Researcher: The target is a polymerase beta nucleotidyltransferase domain-containing protein: MRISPEMRQYFKSACQNVEDKAFLFGSRANDSKRGGDIDVFILSNKHYDSDTVRTIRAKFMQKFGWQKLDLINWTFDEKNTFKDLVMDEAIEL

The starting binder is a nanobody: QVQLVETGGGLVQAGGSLRLSCVASGGTSSIDVMGWFRQAPGKERDFVAGISTRGGSTYYQDSVKGRFTISRDNAKNTVYLQMNSLKPEDTAVYYCKADVLSGEYGGLIEEVWGRGTLVTVSS

A model of the two together, with the target as the first chain:
Amino acid sequence: MRISPEMRQYFKSACQNVEDKAFLFGSRANDSKRGGDIDVFILSNKHYDSDTVRTIRAKFMQKFGWQKLDLINWTFDEKNTFKDLVMDEAIEL
Amino acid sequence: QVQLVETGGGLVQAGGSLRLSCVASGGTSSIDVMGWFRQAPGKERDFVAGISTRGGSTYYQDSVKGRFTISRDNAKNTVYLQMNSLKPEDTAVYYCKADVLSGEYGGLIEEVWGRGTLVTVSS
């Protein structure tokens, strides 16, 4: 897993509810790949509204600078082909 | 879909000022962040300044803080970079960039770049 402890803690604290879980996926989750985009998803019981997700992005950029951040929110139970694909490689933060 | 057009580059003496404009068109409601990067001859493209479309938060490279100001006109989908107290080391091609939210998954970023505008600061 190739993100700083500070970034890891940021995404954990960005979860809106205690049961929510944050995951890293993509090139940063795979130590054999070079750097690149930060790819995170958060699982929750209900979808966050778009204002919440955009706020998490804005605060991330204030703290860590402008970096390409893919940030997705899914519910625990939702069916999604892309979710299924990335879950095999994802690392819980 | 999103397109970016820069204007305002040119030649200026050290200590002078320039204002760059970047007009966004196309699916502009999906733009999350806009801003400026620059590339000096022989160097990599470096971050200069950015502004979030939500809340208007601004971000600056340390070397330009206090001299450059980024702002946004929401009605015109235009981002400005006011560059004051210019130095020869500010000479570069300045590129507008937008991070665009894309896809049905609601969180992937597509990077969009303008073609750039040349700023030359003479001593």
């Amino acid at each position: 897993m190739r993100i700083s402890p500070e970034m890891r803690q940021y995404f954990k604290s960005a979860c809106q509810n205690v049961e929510d879980k944050a995951f890293l996926f993509g090139s940063r989750a795979n130590d054999s790949k070079r750097g690149g985009d930060i790819d995170v998803f958060i699982l929750s019981n209900k979808h966050y509204d778009s204002d919440t997700v955009r706020t998490i992005r804005a605060k991330f950029m204030q703290k860590f600078g402008w970096q390409k951040l893919d940030l997705i929110n899914w519910t625990f139970d939702e069916k999604n082909t892309f979710k299924d694909l990335v879950m095999d490689e994802a690392i819980e933060l | 879909q999103v397109q970016l057009v820069e204007t305002g580059g040119g030649l200026v003496q050290a200590g002078g000022s320039l204002r760059l404009s970047c007009v966004a068109s196309g699916g502009t409601s999906s733009i999350d962040v806009m801003g400026w990067f620059r590339q000096a001859p022989g160097k990599e493209r470096d971050f200069v300044a950015g502004i979030s479309t939500r809340g208007g938060s601004t971000y600056y490279q340390d070397s330009v803080k206090g001299r450059f100001t980024i702002s946004r006109d929401n009605a015109k989908n235009t981002v400005y970079l006011q560059m004051n107290s210019l130095k020869p080391e500010d000479t570069a091609v300045y590129y507008c960039k937008a991070d665009v939210l894309s896809g049905e998954y609601g969180g992937l970023i597509e990077e969009v770049w303008g073609r750039g505008t040349l700023v030359t600061v003479s001593s």

How does it sit?

Modeller: Every structure and outcome here is computed, and none is measured. Numbering is sequential along each chain, with no antibody scheme. The binder's Val33, Phe37, Phe47, Lys97 and Asp99 surround target Trp66. CDR2 meets helical target residues from Asp51 to Gln62, while the CDR3 backbone hydrogen-bonds to target strand residues Asp70 and Leu71. Each trial alters the template, the best binder so far.

Researcher: Binder Tyr105 rests on target Asn80 and Phe82, and Glu111 on target Lys68. Is p.Tyr105Val with p.Glu111Pro neutral for binding?

Modeller: No, it's predicted to be very detrimental. No reliable pose emerges. Proline may distort CDR3, but the replacements' effects can't be separated.

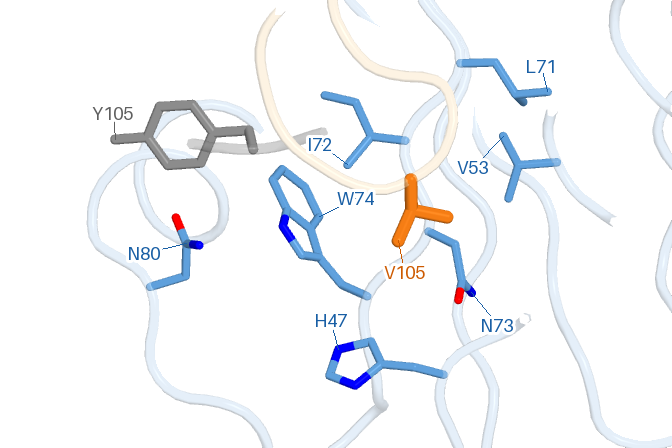
Here p.Tyr105Val is overlaid on the earlier pose, with the old side chain gray, the new orange, and target residues including Trp74 and Asn80 blue. In every panel, a dashed line is a polar contact in that particular model; some don't hold up in repeat predictions, and the text doesn't count them.

Researcher: Binder Thr53 grazes target Arg54. Binder Ile109 touches target Arg57 and Lys68, its backbone bonding to Asp70. Does p.Thr53Tyr with p.Ile109Lys improve or worsen binding?

Modeller: It greatly worsens predicted binding, leaving the placement uncertain. The new lysine may be repelled by those positive neighbours.

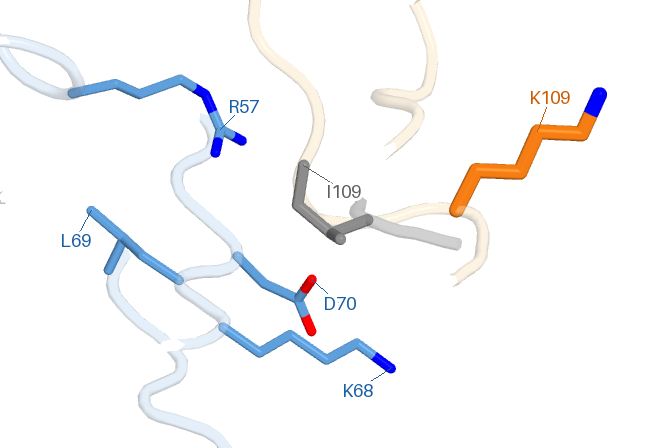
The p.Ile109Lys replacement is overlaid on the earlier pose beside target Arg57, Lys68 and Asp70.

Researcher: Binder Gly35 just reaches target Trp66. What happens to affinity with p.Gly35Pro?

Modeller: Predicted affinity falls sharply, with no dependable pose. There may be little room for a side chain here.

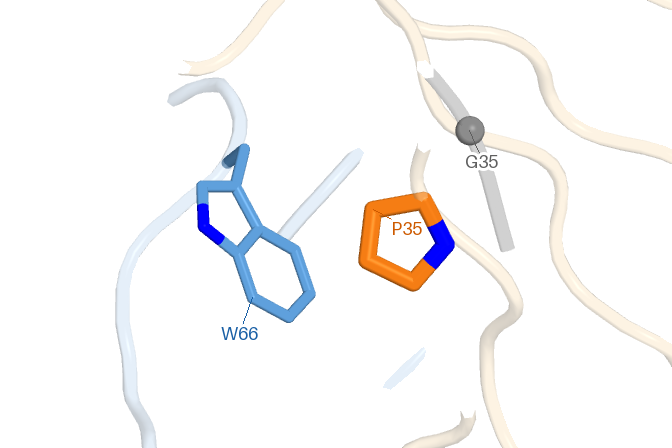
The p.Gly35Pro replacement appears beside target Trp66.

Researcher: Binder Asp32 brushes target Arg54 and Arg57, and Val33 lies against target Trp66. Your verdict on p.Asp32Glu with p.Val33Gly: tighter, looser or the same?

Modeller: Looser, as modelled. The new contacts are uncertain, but glycine plausibly removes nonpolar support for that tryptophan.

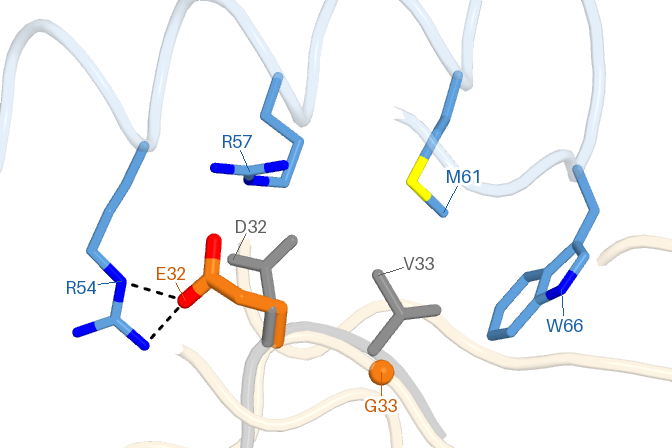
Both p.Asp32Glu and p.Val33Gly appear with target Arg54, Arg57 and Trp66.

Researcher: Binder Ser57 touches and hydrogen-bonds to target Gln62. True or false: p.Ser57Tyr would boost affinity.

Modeller: True, predicted affinity goes up, and this becomes the template. Tyrosine spans target Ala58, Lys59 and Gln62, probably helping by covering more helix. Binder Tyr59 gains a hydrogen bond to target Ala58's backbone, though binder Arg54 loses its packing against target Asp51.

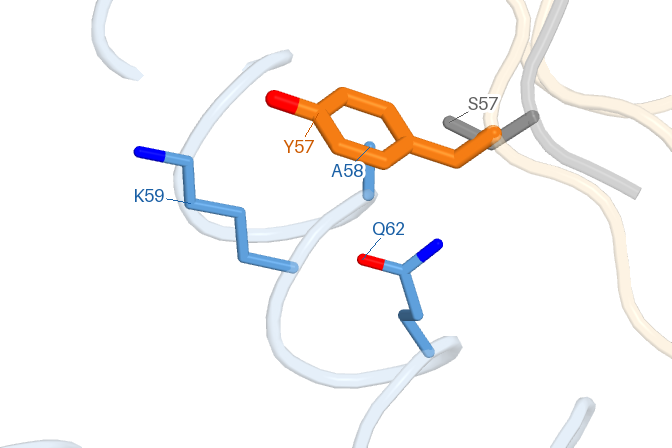
Target Ala58, Lys59 and Gln62 are drawn around p.Ser57Tyr.

Researcher: Binder Asp99 touches and hydrogen-bonds to target Trp66, and Tyr105 meets target Asn80 and Phe82. Is p.Asp99Gln with p.Tyr105Gln neutral?

Modeller: No, it's predicted to be highly beneficial, and both enter the template. Gln99 stays against target Trp66 and bonds to the Gln67 backbone, perhaps through its longer reach. Gln105 contacts target Ile72 and hydrogen-bonds to Trp74. Hydrogen bonds also form from binder Glu111 to target Trp66, and from binder Gly107's backbone to target Arg57. This trial can't apportion the credit.

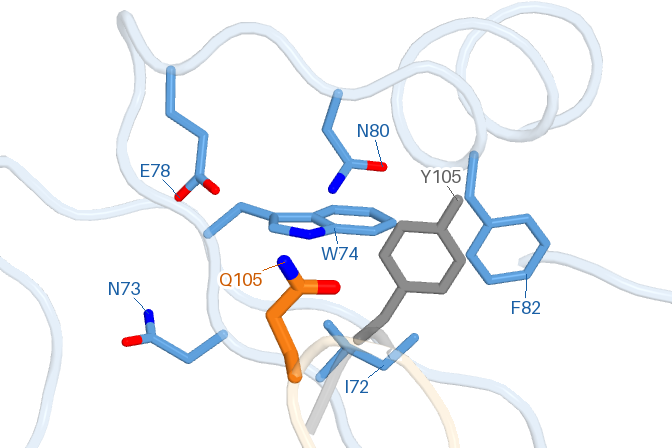
The p.Tyr105Gln replacement appears with target Ile72, Trp74, Asn80 and Phe82.

Researcher: Binder Glu111 now bonds to target Trp66 and leans on Lys68. Does p.Glu111Asp improve or worsen binding?

Modeller: Neither; it looks neutral in the prediction, so glutamate stays. The shorter aspartate hardly reaches target Lys68, and binder Gln105 loses its bond to target Trp74, suggesting these contacts are dispensable.

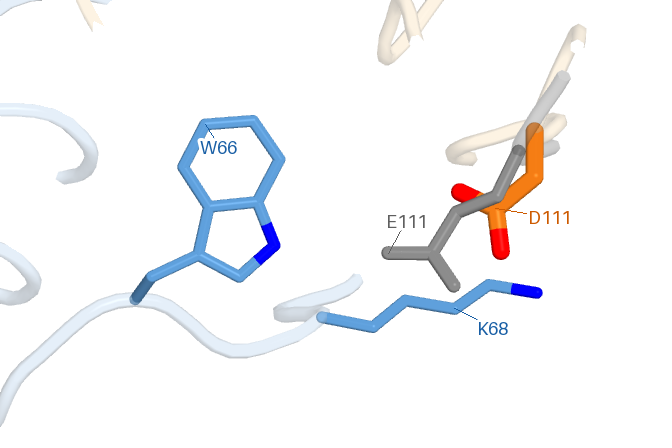
Target Trp66 and Lys68 are drawn beside p.Glu111Asp.

Researcher: In this template, binder Asp32 forms salt bridges with target Arg54 and Arg57. What does p.Asp32Trp do to affinity?

Modeller: Computed affinity drops steeply, and no pose is trustworthy. A bulky, uncharged ring probably sacrifices the charge pairing and crowds the arginines.

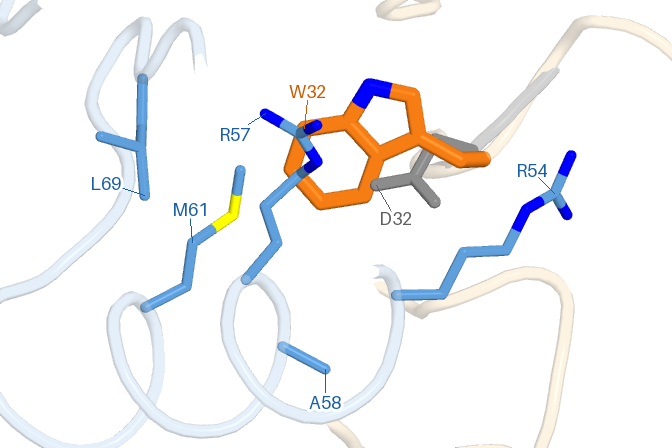
The p.Asp32Trp replacement is overlaid on the earlier pose near target Arg54 and Arg57.

Researcher: Binder Leu101 skims those arginines, while Gln105 contacts target Ile72 and bonds to Trp74. Tighter, looser or the same with p.Leu101Asp and p.Gln105Pro?

Modeller: Looser, by prediction. Asp101's backbone bonds to target Arg54, and Pro105 moves against target His47, Tyr48 and Asn73. Other hydrogen bonds appear, but binder Thr53 and Gly107 lose theirs to the arginines. Proline may be rearranging the loop.

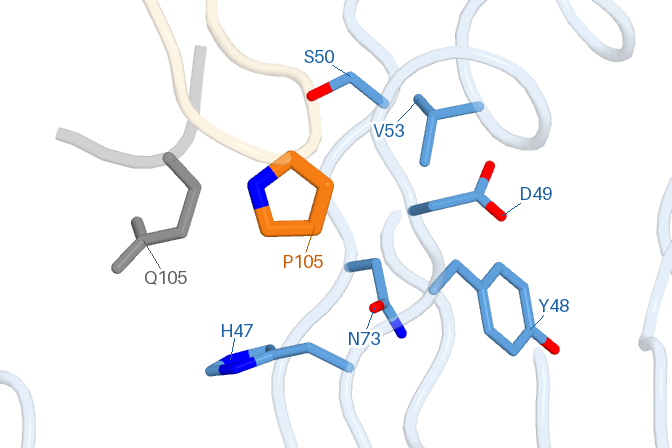
For p.Gln105Pro, the old binder is overlaid on the new pose near target His47, Tyr48 and Asn73.

Researcher: Binder Gly107's backbone bonds to target Arg57 and the Leu71 backbone, while Leu101 still skims the arginines. True or false: p.Leu101Pro with p.Gly107Asp would boost affinity.

Modeller: False; predicted affinity goes far down. Pro101 makes no lasting contact, and Asp107 touches target Ile72 but loses both backbone bonds. This close approach to the strand may need glycine, though proline could also contribute.

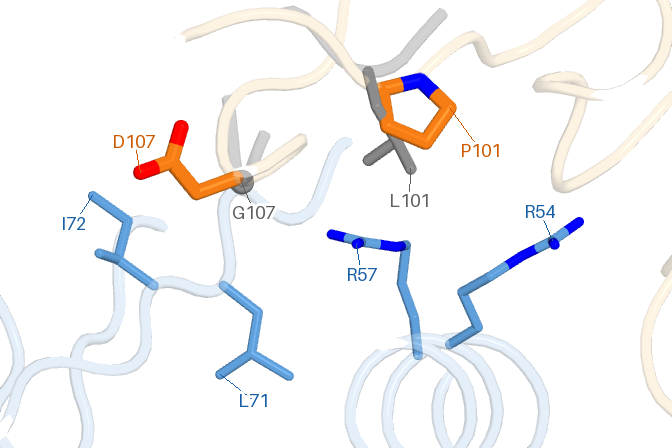
Both p.Gly107Asp and p.Leu101Pro appear with target Arg54, Arg57, Leu71 and Ile72.

Researcher: Binder Arg54 forms a salt bridge with target Asp51 but lies against the target's own Arg54. Is p.Arg54Trp neutral?

Modeller: Yes, neutral as modelled, so the template stands. Tryptophan rests against both residues, and binder Thr53 loses its bond to target Arg54. Relief from repulsion may offset the lost attractions.

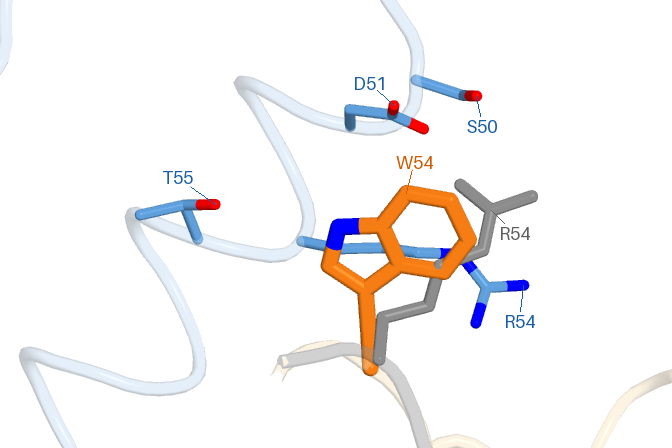
Target Asp51 and Arg54 are drawn beside the binder's p.Arg54Trp.

Researcher: Back at binder Gly35, which grazes target Trp66, does p.Gly35Ser improve or worsen binding?

Modeller: It severely worsens predicted binding, with no convincing pose. Since even serine fares badly, this position probably needs glycine's small size or backbone freedom.

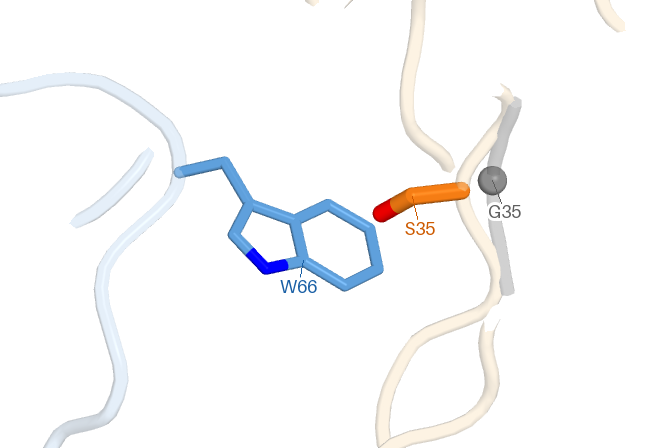
The p.Gly35Ser replacement is overlaid on the earlier pose beside target Trp66.

Researcher: Binder Gln105 meets target Ile72 and Trp74, and Gly107 bonds to target Arg57 and Leu71. What happens to affinity with p.Gln105Tyr and p.Gly107Ser?

Modeller: Predicted affinity falls. Tyr105 touches target Trp74 and hydrogen-bonds to Glu78 and Asn80. Ser107 keeps the bond to target Leu71 and touches Ile72, but loses the Arg57 bond, a possible cause.

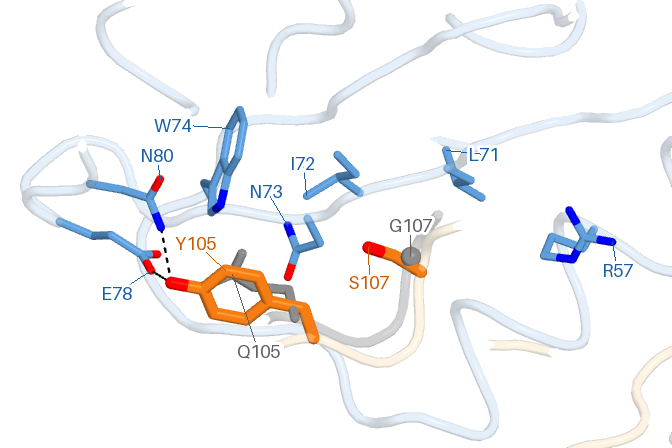
Both p.Gln105Tyr and p.Gly107Ser appear with target Arg57, Leu71, Trp74 and Glu78.

Researcher: And p.Gln105Tyr alone, from the same contacts with target Ile72 and Trp74: tighter, looser or the same?

Modeller: About the same in the prediction, so glutamine stays. Tyrosine lies against target Trp74 without the hydrogen bond. That implicates binder Ser107 in the previous loss, and suggests Gln99 drove the gain from the paired glutamines.

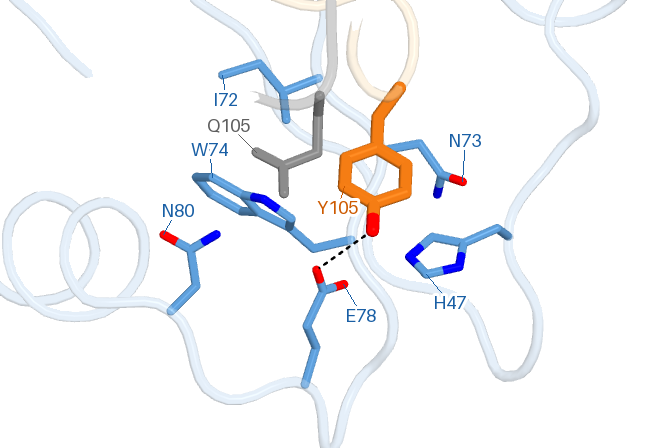
Target Ile72, Trp74 and Asn80 are drawn around p.Gln105Tyr.

Researcher: Binder Leu101 brushes target Arg54 and Arg57, and Leu108 sits against target Asp70 and Ile72. True or false: p.Leu101Trp with p.Leu108Thr would boost affinity.

Modeller: False; computed affinity goes down. Trp101 rests on target Arg54, but Thr108 scarcely reaches target Asp70 and leaves Ile72. Losing leucine's nonpolar cover over the strand may be the cost.

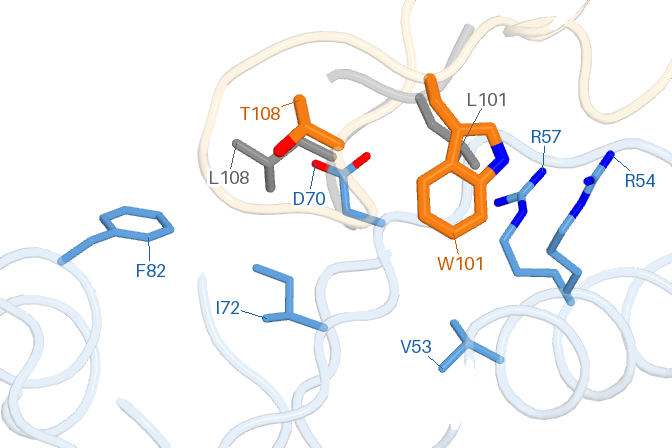
Both p.Leu101Trp and p.Leu108Thr appear with target Arg54, Asp70 and Ile72.

Researcher: Binder Arg54 still meets target Asp51 and Arg54. Binder Tyr59 touches target Ala58, Met61 and Gln62, bonding to Ala58's backbone. Is p.Arg54Tyr with p.Tyr59Phe neutral?

Modeller: No, it's predicted to be beneficial, and both join the template. Tyr54 keeps arginine's neighbours without its charge. Phe59 gives up the hydrogen bond and contacts target Met61, Gln62 and Trp66. Binder Tyr57 now reaches target Thr55, and Gln99 target Met61. Better packing may explain the gain, but neither replacement is isolated.

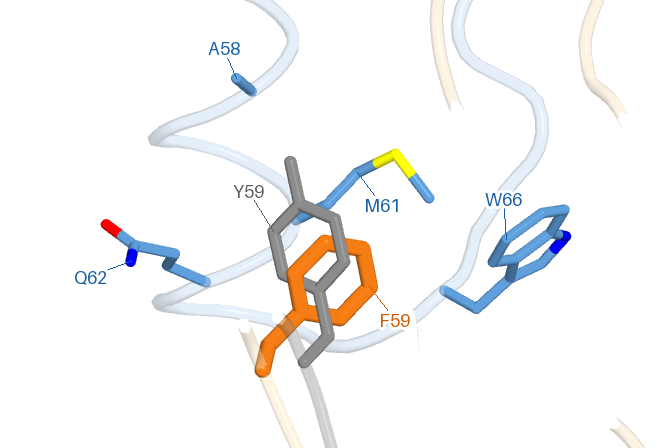
Target Ala58, Met61, Gln62 and Trp66 are drawn around p.Tyr59Phe.

Researcher: Binder Leu101 now rests on target Arg54. Does p.Leu101Asp improve or worsen binding?

Modeller: Neither; predicted binding is about level, and leucine stays. Aspartate finds no stable contact despite the nearby arginines. Leucine's contact therefore seems minor, making Pro105 the likelier culprit in the earlier pairing with Asp101.

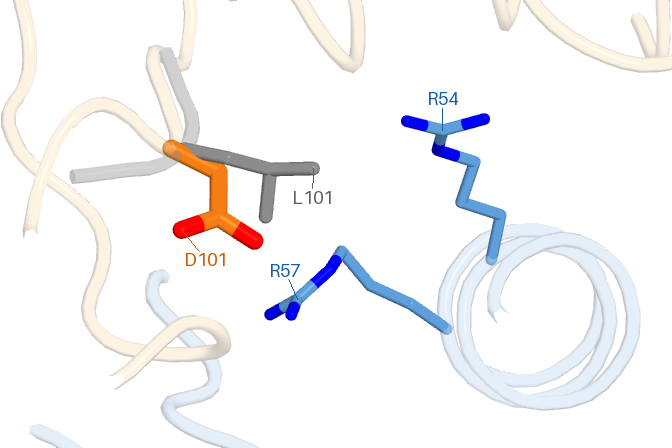
The p.Leu101Asp replacement appears beside target Arg54 and Arg57.

Researcher: Binder Ser30 has no persistent target contact, while Gln99 touches target Met61 and Trp66 and bonds to Gln67's backbone. What happens to affinity with p.Ser30Arg and p.Gln99Asp?

Modeller: Modelled affinity falls. Arg30 finds no partner either. Asp99 touches and bonds to target Trp66 but loses Met61 and Gln67, while binder Glu111 loses its bond to that tryptophan. The shorter, charged side chain at 99 is the likelier cause, though Arg30 isn't excluded.

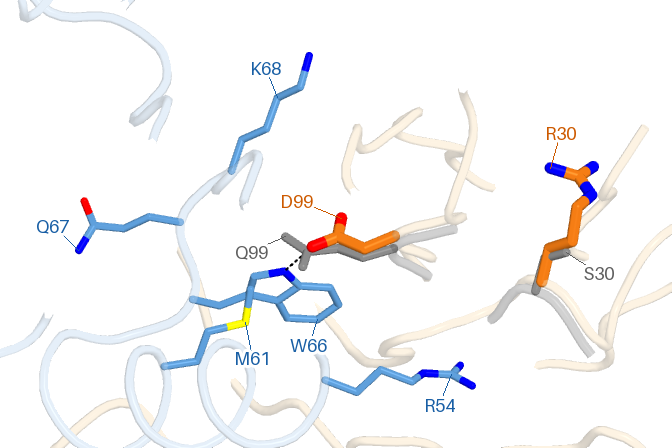
Both p.Gln99Asp and p.Ser30Arg appear with target Arg54, Met61, Trp66 and Gln67.

Researcher: Which design comes out best overall?

Modeller: The one carrying p.Arg54Tyr, p.Ser57Tyr, p.Tyr59Phe, p.Asp99Gln and p.Tyr105Gln. It has a confidently modelled interface and is predicted to bind far better than the start. Its sequence is: QVQLVETGGGLVQAGGSLRLSCVASGGTSSIDVMGWFRQAPGKERDFVAGISTYGGYTFYQDSVKGRFTISRDNAKNTVYLQMNSLKPEDTAVYYCKAQVLSGEQGGLIEEVWGRGTLVTVSS

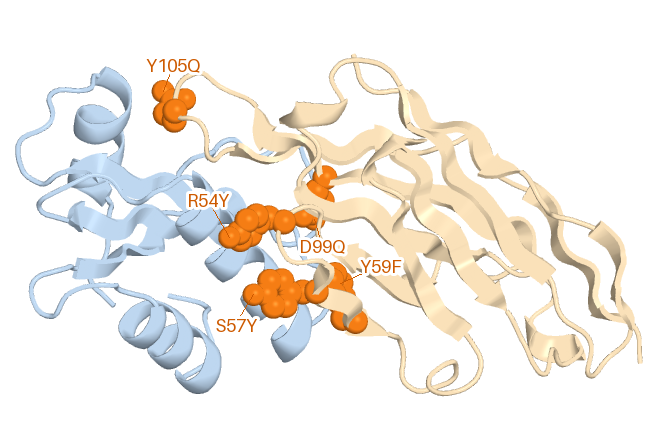
The whole final complex shows the target in pale blue, the binder in pale orange, and side chains differing from the start as orange spheres.

Researcher: What does this target want from a binder?

Modeller: The predictions favor enclosing target Trp66 with binder Val33, Phe37, Phe47, Phe59, Lys97 and Gln99, that glutamine also reaching the target backbone. Along the helix they favor aromatic side chains at binder positions 54, 57 and 59, with the clearest evidence for Tyr57, and an aspartate at 32 facing target Arg54 and Arg57. At the strand, they favor backbone hydrogen bonds from binder Gly107 and Ile109, with nonpolar side chains at 108 and 109.

Binder positions 101, 105 and 111 each tolerate an alternative: aspartate, tyrosine and aspartate, respectively. The predictions argue against adding side chains at Gly35 or Gly107 and against tryptophan at 32. Less certainly, because these replacements come paired with others, they disfavor prolines in CDR3, lysine at 109, and trimming Val33 or Leu108.